# Side-chain replacements at an antibody interface with a Methylobacterium dehydrogenase

The starting design was an antibody Fv modelled against a largely helical surface of a 3-hydroxyacyl-CoA dehydrogenase family protein from Methylobacterium. All structures and effects on binding described here came from computation rather than experiment.

Target sequence: MVAAMADLVRGLGQVPIVLKRFIPGYVANRIQQAISAEVFRLLGEGVAAPRDIDDAIIHGLSLRIPILGHLAKADFTGLELTQRALANGSYAPPPPRTRSETLDALCAEGRIGVMAGKGYFDWGGRPPEELFRERDRKLLALKAAMAGIGRMEGT

Starting design: VH: EVKLVESGGGLVQPGGSLRLSCATSGFTFDYYWMAWVRQPPGKALEWLAFIGSSDNNYTTDYSASVKGRFTISRDNSQSILYLQMNTLRAEDSATYYCARQLSSKSPLGYWGQGTLVTVSA VL: QVLMTQTPLSLPVSLGDQASISCRSSQSLLHSNGINYLEWYLQKPGQSPKLLIYKASNRASGVPDRFSGSGSGTDFTLKISRVEAEDLGVYYCFQALHSPNTFGGGTKLEIK

Modelled complex:
């Protein structure tokens, strides 16, 4: 039924209602919100500086994601380990929040991001257009490299 | 090299529909806001709509002149921006431009060459 | 909707002259963060628009320093210190703060 409905919607020239199934942005945004909630807690508790948090993400998490994603990575770890860790209940997610003292302080100081030249980090007085161009160059190079490497998929 | 190319313009009768496409390359399409702007022959530019990046949950906004009739959308897998135009009127006759928007409230830094839409009985 | 009023509608000049174009908005374009979300675009004959100025006074990459933007709140000015032939065309102001975003009506810079 879902496949037949999606084909009908495509035939009408509409963005398919299966957006919830085939919209990586919706799923990815929800996962990113969970990551952000934990990052706000780490910052608020003073566990790590912004650079330390980003280093942990870049070097500790991100390398496997383009090849395996999250669930294929779990298959390599072994699902019984994940099952046991979940049963232990040792991790509690941060409570919902509508404010961050860290963000509020940064915004009050005019540290609102790349367009202002500073946010969590200082961007060295470089023009925003140059920074976006450099980011795009690096991301496009990475995308091309990953297309050549490929990903690992189960069936 | 940033490139935007509009297509899908043409002659259409009043009350008809048309879908415009904007094929993009040379940048990380998913991370940019995109906009449509039109210009009737010999007249001023008119902002029509924007659509946010993936980080902004694809939020949209429309000018009053097209709200309810036009729909902006994007296909991030193909890096294509769309404008679905329904219930077309003679006053919708214009050259239609797509443009790339750097971030929230950012300028329209890159523009396509435009595609002509003519609504005539 | 925010009305953007440009003056003059047409500005005849001689090459080498200074030119000044005004844009007035019906609502303030000054955000509480201290930024004016006012932009200037140039459309040369037969071409797509090109960004000149953003945030009221910042020149876009590759825009000559003879172009300068100024103003705050509701009143903004674009100045060209020495007009060159490549500067001819229609200039538009644009506000990016209020929904919906709006262009001014345009100012045609042309040779006397």
């Amino acid at each position: 039924m879902v496949a037949a409905m999606a084909d009908l919607v495509r035939g009408l020239g509409q963005v398919p209602i299966v957006l919830k199934r085939f919209i990586p942005g919706y799923v990815a945004n929800r996962i990113q919100q969970a990551i952000s909630a934990e990052v706000f807690r780490l910052l608020g508790e003073g566990v790590a500086a912004p650079r330390d948090i980003d280093d942990a993400i870049i070097h500790g998490l991100s390398l496997r994601i383009p090849i395996l994603g999250h669930l294929a990575k779990a298959d390599f770890t072994g699902l019984e380990l994940t099952q046991r860790a979940l049963a232990n209940g040792s991790y509690a997610p941060p409570p919902p929040r509508t404010r961050s003292e860290t963000l509020d302080a940064l915004c009050a100081e005019g540290r609102i991001g790349v367009m202002a030249g500073k946010g969590y980090f200082d961007w060295g007085g470089r023009p925003p257009e140059e920074l976006f161009r450099e980011r795009d160059r690096k991301l496009l190079a990475l995308k091309a490299a990953m297309a050549g490497i490929g990903r690992m998929e189960g069936t | 090299e940033v490139k935007l190319v509009e297509s899908g313009g043409g002659l259409v009768q009043p009350g008809g529909s048309l879908r415009l496409s904007c094929a993009t390359s040379g940048f990380t399409f998913d991370y940019y806001w995109m906009a449509w702007v039109r210009q009737p022959p010999g007249k001023a530019l008119e902002w029509l709509a924007f659509i946010g990046s993936s980080d902004n949950n694809y939020t949209t906004d429309y000018s009053a002149s097209v709200k309810g009739r036009f729909t902006i959308s994007r296909d991030n897998s193909q890096s294509i921006l769309y404008l679905q135009m329904n219930t077309l009127r003679a006053e919708d006759s214009a050259t239609y431009y797509c443009a790339r928007q750097l971030s929230s409230k950012s300028p329209l830094g890159y523009w396509g060459q435009g595609t002509l839409v003519t609504v005539s009985a | 909707q925010v009305l953007m009023t440009q003056t003059p509608l047409s500005l005849p000049v001689s090459l080498g002259d200074q030119a000044s174009i005004s844009c007035r908005s019906s609502q303030s374009l000054l955000h509480s963060n201290g930024i004016n979300y006012l932009e200037w675009y140039l459309q040369k004959p037969g071409q797509s628009p090109k960004l000149l100025i953003y945030k009221a006074s910042n020149r876009a990459s590759g825009v000559p320093d003879r172009f300068s933007g100024s103003g705050s709140g509701t009143d903004f000015t674009l100045k060209i210190s020495r007009v060159e032939a490549e500067d001819l065309g229609v200039y538009y102001c644009f506000q990016a703060l209020h929904s919906p975003n709006t262009f001014g009506g345009g100012t045609k810079l042309e040779i006397k």

Residues are numbered sequentially along each chain, not by an antibody convention. Heavy-chain Thr28 and Tyr32 hydrogen-bonded to target Asp136, which also formed a salt bridge with heavy-chain Arg100. Heavy-chain Tyr31 and Leu102 rested against target Leu139 and Phe132, respectively, and the backbone of heavy-chain Ser54 bonded to target Asn29. Light-chain Asn33 lay against target Ile112, while light-chain Lys55 bonded to the backbone of target Met115.

## 1. Heavy-chain S103M

Predicted binding was stronger with S103M, in CDR-H3. Serine had only grazed target Met115, whereas methionine lay against both Met115 and Phe132, and heavy-chain Leu102 gained contact with target Pro128. The longer, flexible side chain probably covered this hydrophobic patch more fully. This variant became the working design.

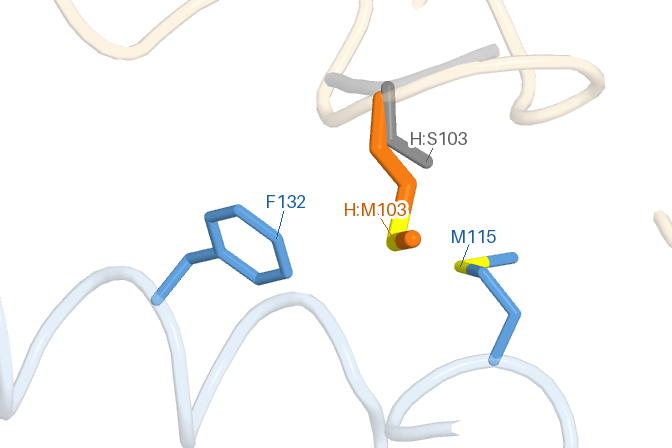
Heavy-chain S103M beside target Met115 and Phe132, with the old side chain gray, the new one orange and target residues blue. Throughout, dashed lines are the polar contacts of just the one model drawn; some don't hold up in repeat predictions, and the text doesn't count them.

## 2. Heavy-chain F27L + L102F, light-chain Y54N

These replacements left predicted binding about the same and were not kept. The pose shifted, and heavy-chain Phe102 added target Met115 to leucine's contacts with Pro128, Glu129 and Phe132. The other two positions remained marginal, and the wider contact brought no net benefit.

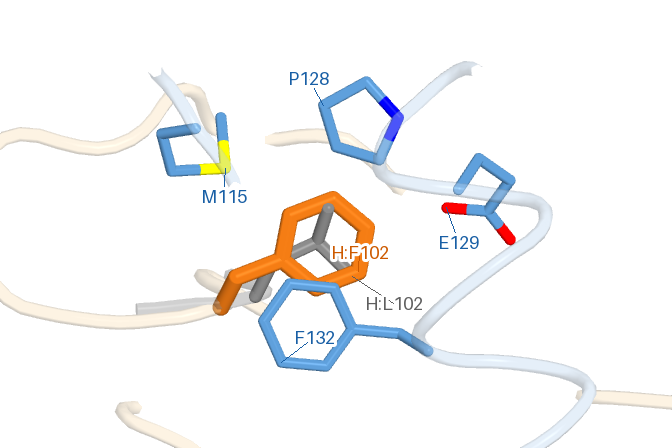
Heavy-chain L102F with target Met115, Pro128, Glu129 and Phe132.

## 3. Heavy-chain S53D + S54F

This CDR-H2 pair was expected to enhance affinity and was carried forward. Phe54 preserved the backbone hydrogen bond to target Asn29 and settled against Gly25 and Ala28, whose small size plausibly left room for a ring. Heavy-chain Asp55 gained a hydrogen bond to target Gln32. Heavy-chain Asp53 made no stable contact, although it may have contributed indirectly.

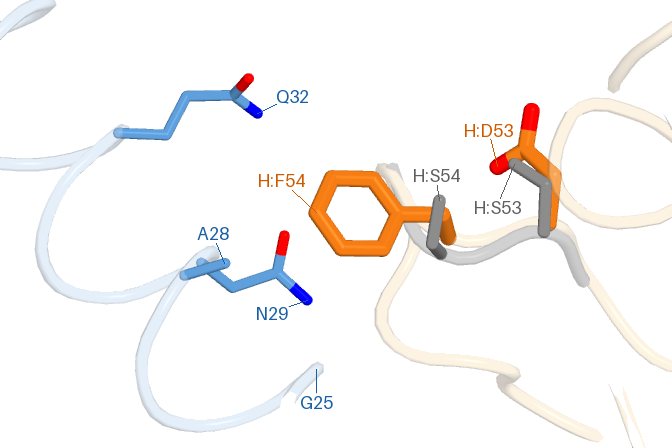
Heavy-chain S53D + S54F with target Gly25, Ala28, Asn29 and Gln32.

## 4. Heavy-chain G26E + Y31E + L102F

Predicted binding was weaker, and the set was discarded. In CDR-H1, Glu26 stayed peripheral, while Glu31 exchanged tyrosine's contact with target Leu139 for a salt bridge to Arg135. Heavy-chain Phe102 reached target Met115 but left Pro128, and heavy-chain Phe54 lost its backbone hydrogen bond. The new charge pair apparently could not offset these losses.

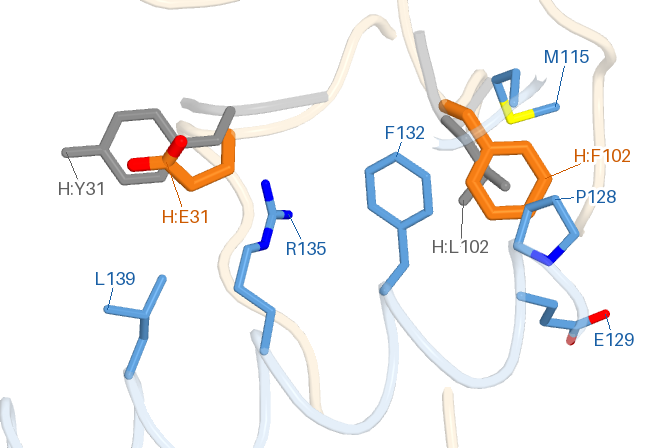
Heavy-chain Y31E + L102F with target Met115, Pro128, Arg135 and Leu139.

## 5. Heavy-chain Y32W

Alone, Y32W made no appreciable difference to predicted affinity and was not retained. Tryptophan kept tyrosine's packing against target Phe132 and Asp136 and its hydrogen bond to Asp136, but lost the bond to the Phe132 backbone. New backbone hydrogen bonds from heavy-chain Thr28 and Tyr31, and contact between light-chain Ile35 and target Met115, may have balanced that loss.

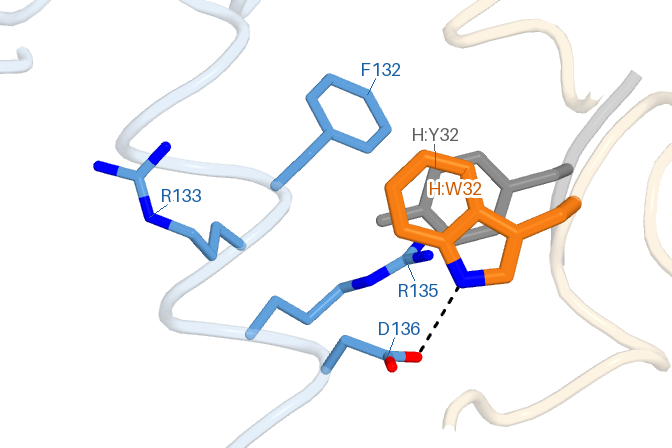
Heavy-chain Y32W with target Phe132, Arg133, Arg135 and Asp136.

## 6. Heavy-chain Y110N

Predicted binding was essentially unchanged by Y110N, so the working design stood. Neither residue at this CDR-H3 position engaged the target steadily, which probably explains the tolerance.

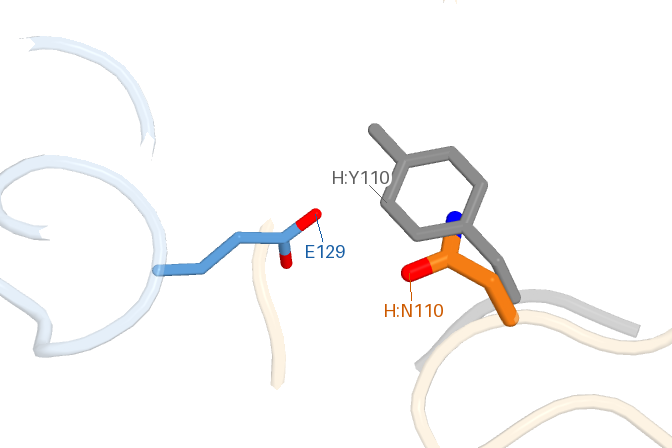
Heavy-chain Y110N with target Glu129.

## 7. Heavy-chain Y31P, light-chain I35G + Y37G

This combination was expected to reduce affinity greatly and was dropped. Previously, heavy-chain Tyr31 had covered target Leu139, and both CDR-L1 residues had brushed target Ile112. The variant could not be placed reliably, so its contacts were unknown. Proline restricts a backbone and glycine loosens it, so either loop may have lost its shape.

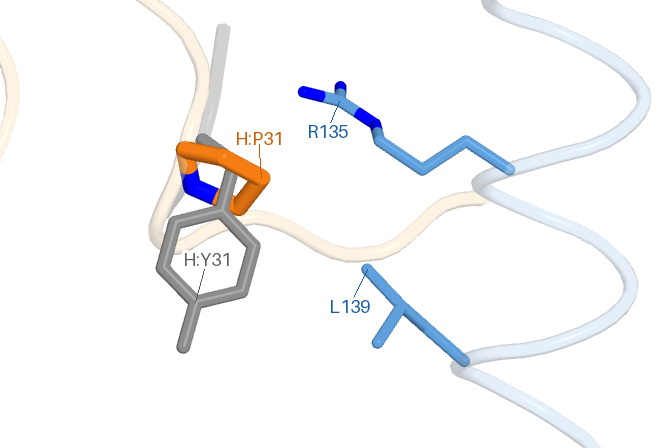
Heavy-chain Y31P with target Arg135 and Leu139.

## 8. Heavy-chain G26N + Y32W + Y58D

Together these replacements strengthened predicted binding, and all three entered the working design. Trp32 reproduced the contact changes of step 5, where it had been neutral. Asn26 only skimmed target Asp136 and Leu140, and heavy-chain position 58, in CDR-H2, had no stable contact before or after. The contacts therefore did not explain the gain.

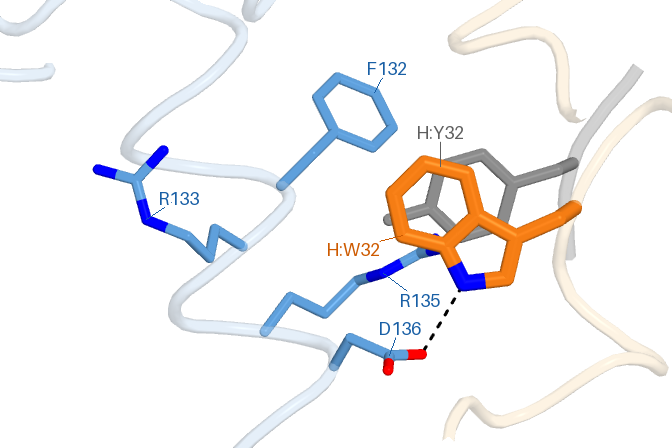
Heavy-chain Y32W beside target Phe132, Arg135 and Asp136.

## 9. Heavy-chain N26R, light-chain Y54L + N58Y

Predicted affinity fell, and the variant was set aside. Light-chain Tyr54, a framework residue, had lain against target Pro128 and Glu129 and hydrogen-bonded to the latter's backbone. Leucine, lacking the ring and hydroxyl, scarcely reached Glu129. The other replaced positions had little contact to lose, but heavy-chain Asp55 also lost its bond to target Gln32 as heavy-chain Asn57 gained one to target Asn29.

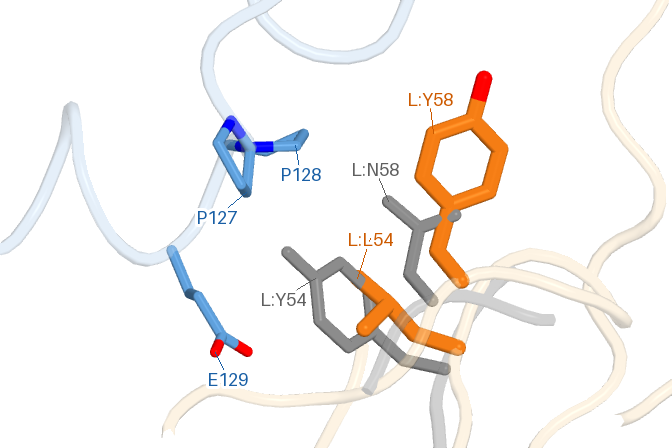
Light-chain Y54L + N58Y with target Pro127, Pro128 and Glu129.

## 10. Heavy-chain F54Y + P107V, light-chain K55V

Binding was predicted to be far weaker, and none of these was kept. Light-chain Val55, short and nonpolar, lost both the hydrogen bond and the packing that lysine had made with target Met115. Heavy-chain Tyr54 met target Gly25 and Ala28, while heavy-chain Val107 remained marginal. The pose shifted and heavy-chain Thr28, Tyr31 and Asp55 lost hydrogen bonds. Removing the lysine was a plausible cause, though not an isolated one.

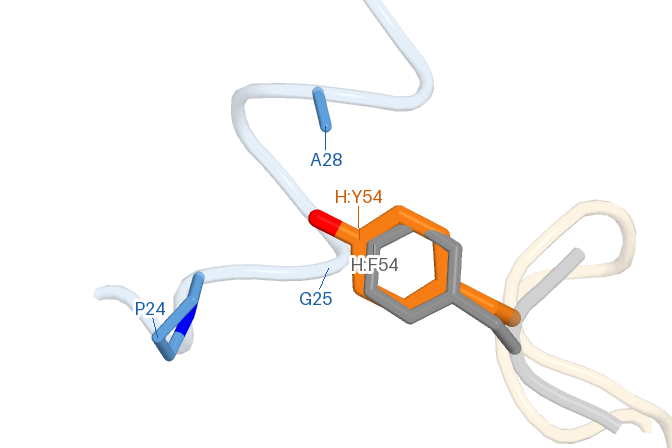
Heavy-chain F54Y with target Pro24, Gly25 and Ala28.

## 11. Heavy-chain N26S + F27Y, light-chain S61A

A large loss of predicted affinity ruled out this set. In a shifted pose, heavy-chain Tyr27 engaged target Leu140 and Lys143, but heavy-chain Ser26 made no stable contact, and neighbouring Thr28 lost its bonds to target Asp136 and its contact with Leu139. Light-chain Ala61 also lacked serine's backbone bond to target Glu129. Dislodging Thr28 may have cost more than tyrosine supplied.

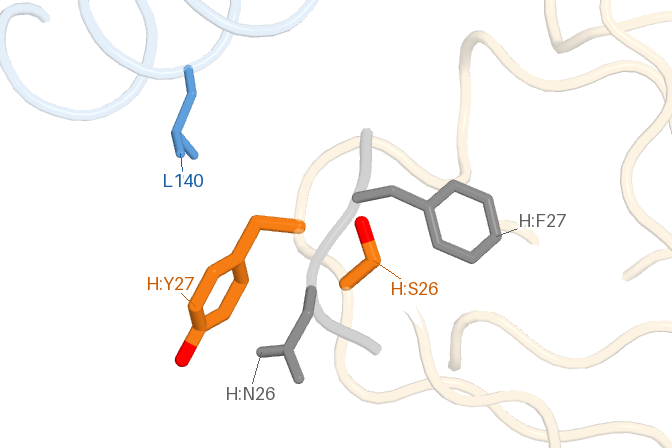
Heavy-chain N26S + F27Y with target Leu140, the old binder superposed on the new pose.

## 12. Heavy-chain N26G + W32Y + N57K

Predicted binding held roughly level, leaving the working design in place. Tyr32 recovered its bond to the target Phe132 backbone, and heavy-chain Lys57 reached target Gly25, while hydrogen bonds involving heavy-chain Thr28 and light-chain Tyr54 were lost. Reversing two replacements from step 8 without penalty suggested a role for Y58D, although Lys57 could instead have compensated.

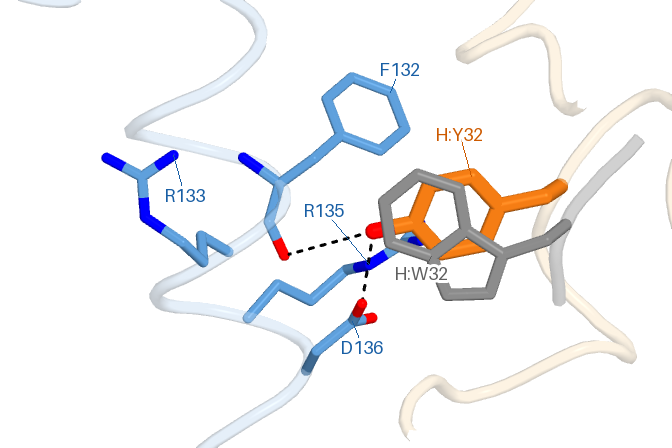
Heavy-chain W32Y with target Phe132, Arg133, Arg135 and Asp136.

## 13. Heavy-chain L102D + S106I, light-chain Y54R

These replacements were expected to reduce affinity sharply and were rejected. Heavy-chain Asp102 lost leucine's contacts with target Pro128, Glu129 and Phe132, perhaps because a carboxylate suits neither nonpolar surface nor a nearby acid. The pose moved, and heavy-chain Ile106 and light-chain Lys55 were parted from target Met115. Light-chain Arg54 traded tyrosine's contacts for a salt bridge to target Glu129, which evidently did not suffice.

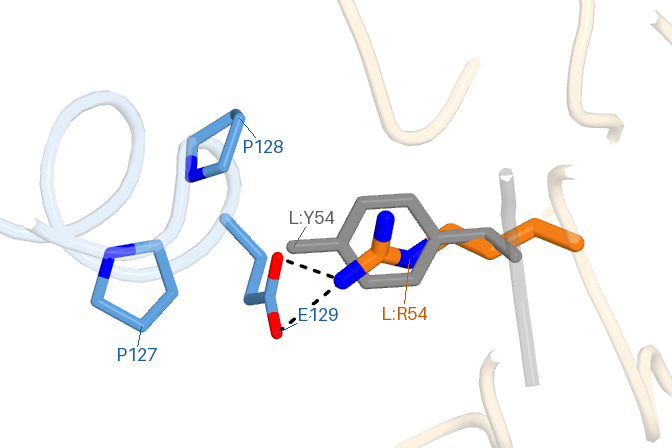
Light-chain Y54R with target Pro127, Pro128 and Glu129.

## 14. Heavy-chain W32Y + M103Y + G109E

Modelled binding weakened, so the working design was retained. Tyr32 kept tryptophan's contacts, but Tyr103 met only target Met115, relinquishing Phe132. Heavy-chain Glu109 brought a negative charge near target Glu129, where glycine had made no contact. Lost packing and repulsion may both have contributed.

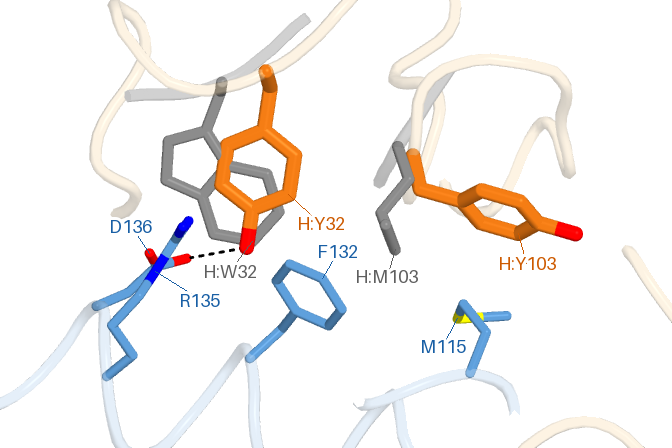
Heavy-chain W32Y + M103Y with target Met115, Phe132, Arg135 and Asp136.

## 15. Heavy-chain D30E + L108M, light-chain A96S

Stronger predicted binding followed, and all three replacements were adopted. Heavy-chain Glu30 formed a salt bridge with target Lys143, which the shorter aspartate had not engaged. The other two positions made no stable contact, and light-chain Ile35 and Tyr54 gave up some interactions. Glutamate's extra reach was the most visible explanation, although it was not tested alone.

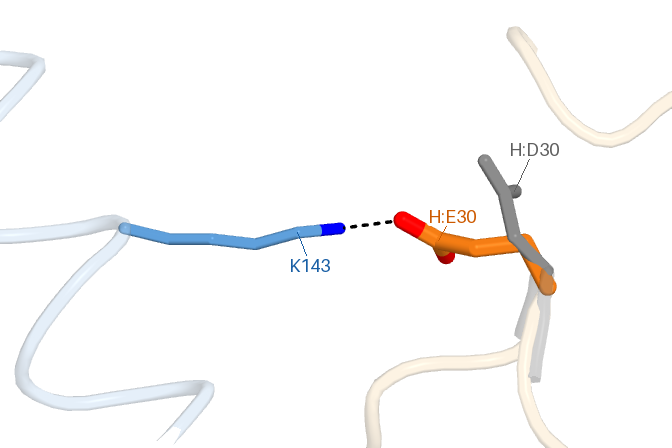
Heavy-chain D30E with target Lys143.

## The resulting design and the target's preferences

The best design emerged from step 15, with far stronger predicted binding than the start. It carried heavy-chain G26N + D30E + Y32W + S53D + S54F + Y58D + S103M + L108M and light-chain A96S.

Final design: VH: EVKLVESGGGLVQPGGSLRLSCATSNFTFEYWWMAWVRQPPGKALEWLAFIGDFDNNDTTDYSASVKGRFTISRDNSQSILYLQMNTLRAEDSATYYCARQLMSKSPMGYWGQGTLVTVSA VL: QVLMTQTPLSLPVSLGDQASISCRSSQSLLHSNGINYLEWYLQKPGQSPKLLIYKASNRASGVPDRFSGSGSGTDFTLKISRVEAEDLGVYYCFQSLHSPNTFGGGTKLEIK

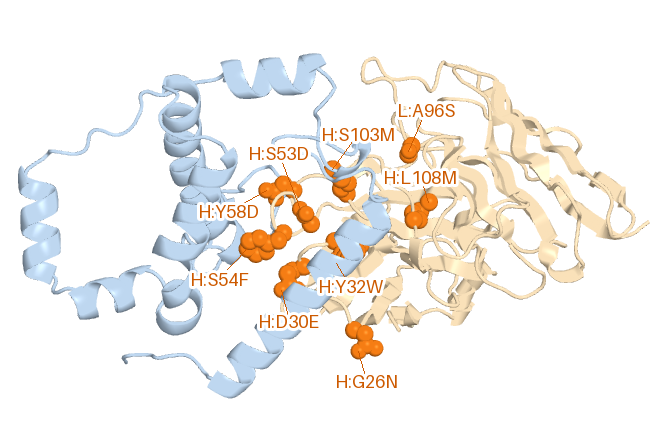
The final complex, with the target pale blue, the binder pale orange and side chains that differ from the start as orange spheres.

The predictions favored hydrophobic CDR-H3 side chains, Leu102 and Met103, over target Met115, Pro128 and Phe132; only Met103 showed its benefit in isolation. Along the target helix bearing Asp136, they favored hydrogen-bonding heavy-chain Thr28, aromatic Tyr31, either tyrosine or tryptophan at position 32, and an acid at position 30 long enough to reach target Lys143. Heavy-chain Phe54 supplied a ring for target Gly25 and Ala28, while light-chain Tyr54 and Lys55 held target Pro128 and Met115.

The predictions disfavored combinations that placed acids at heavy-chain positions 31, 102 or 109, shortened light-chain Lys55, displaced heavy-chain Thr28, or put proline into CDR-H1 alongside glycines in CDR-L1. New salt bridges did not rescue designs that gave up established packing.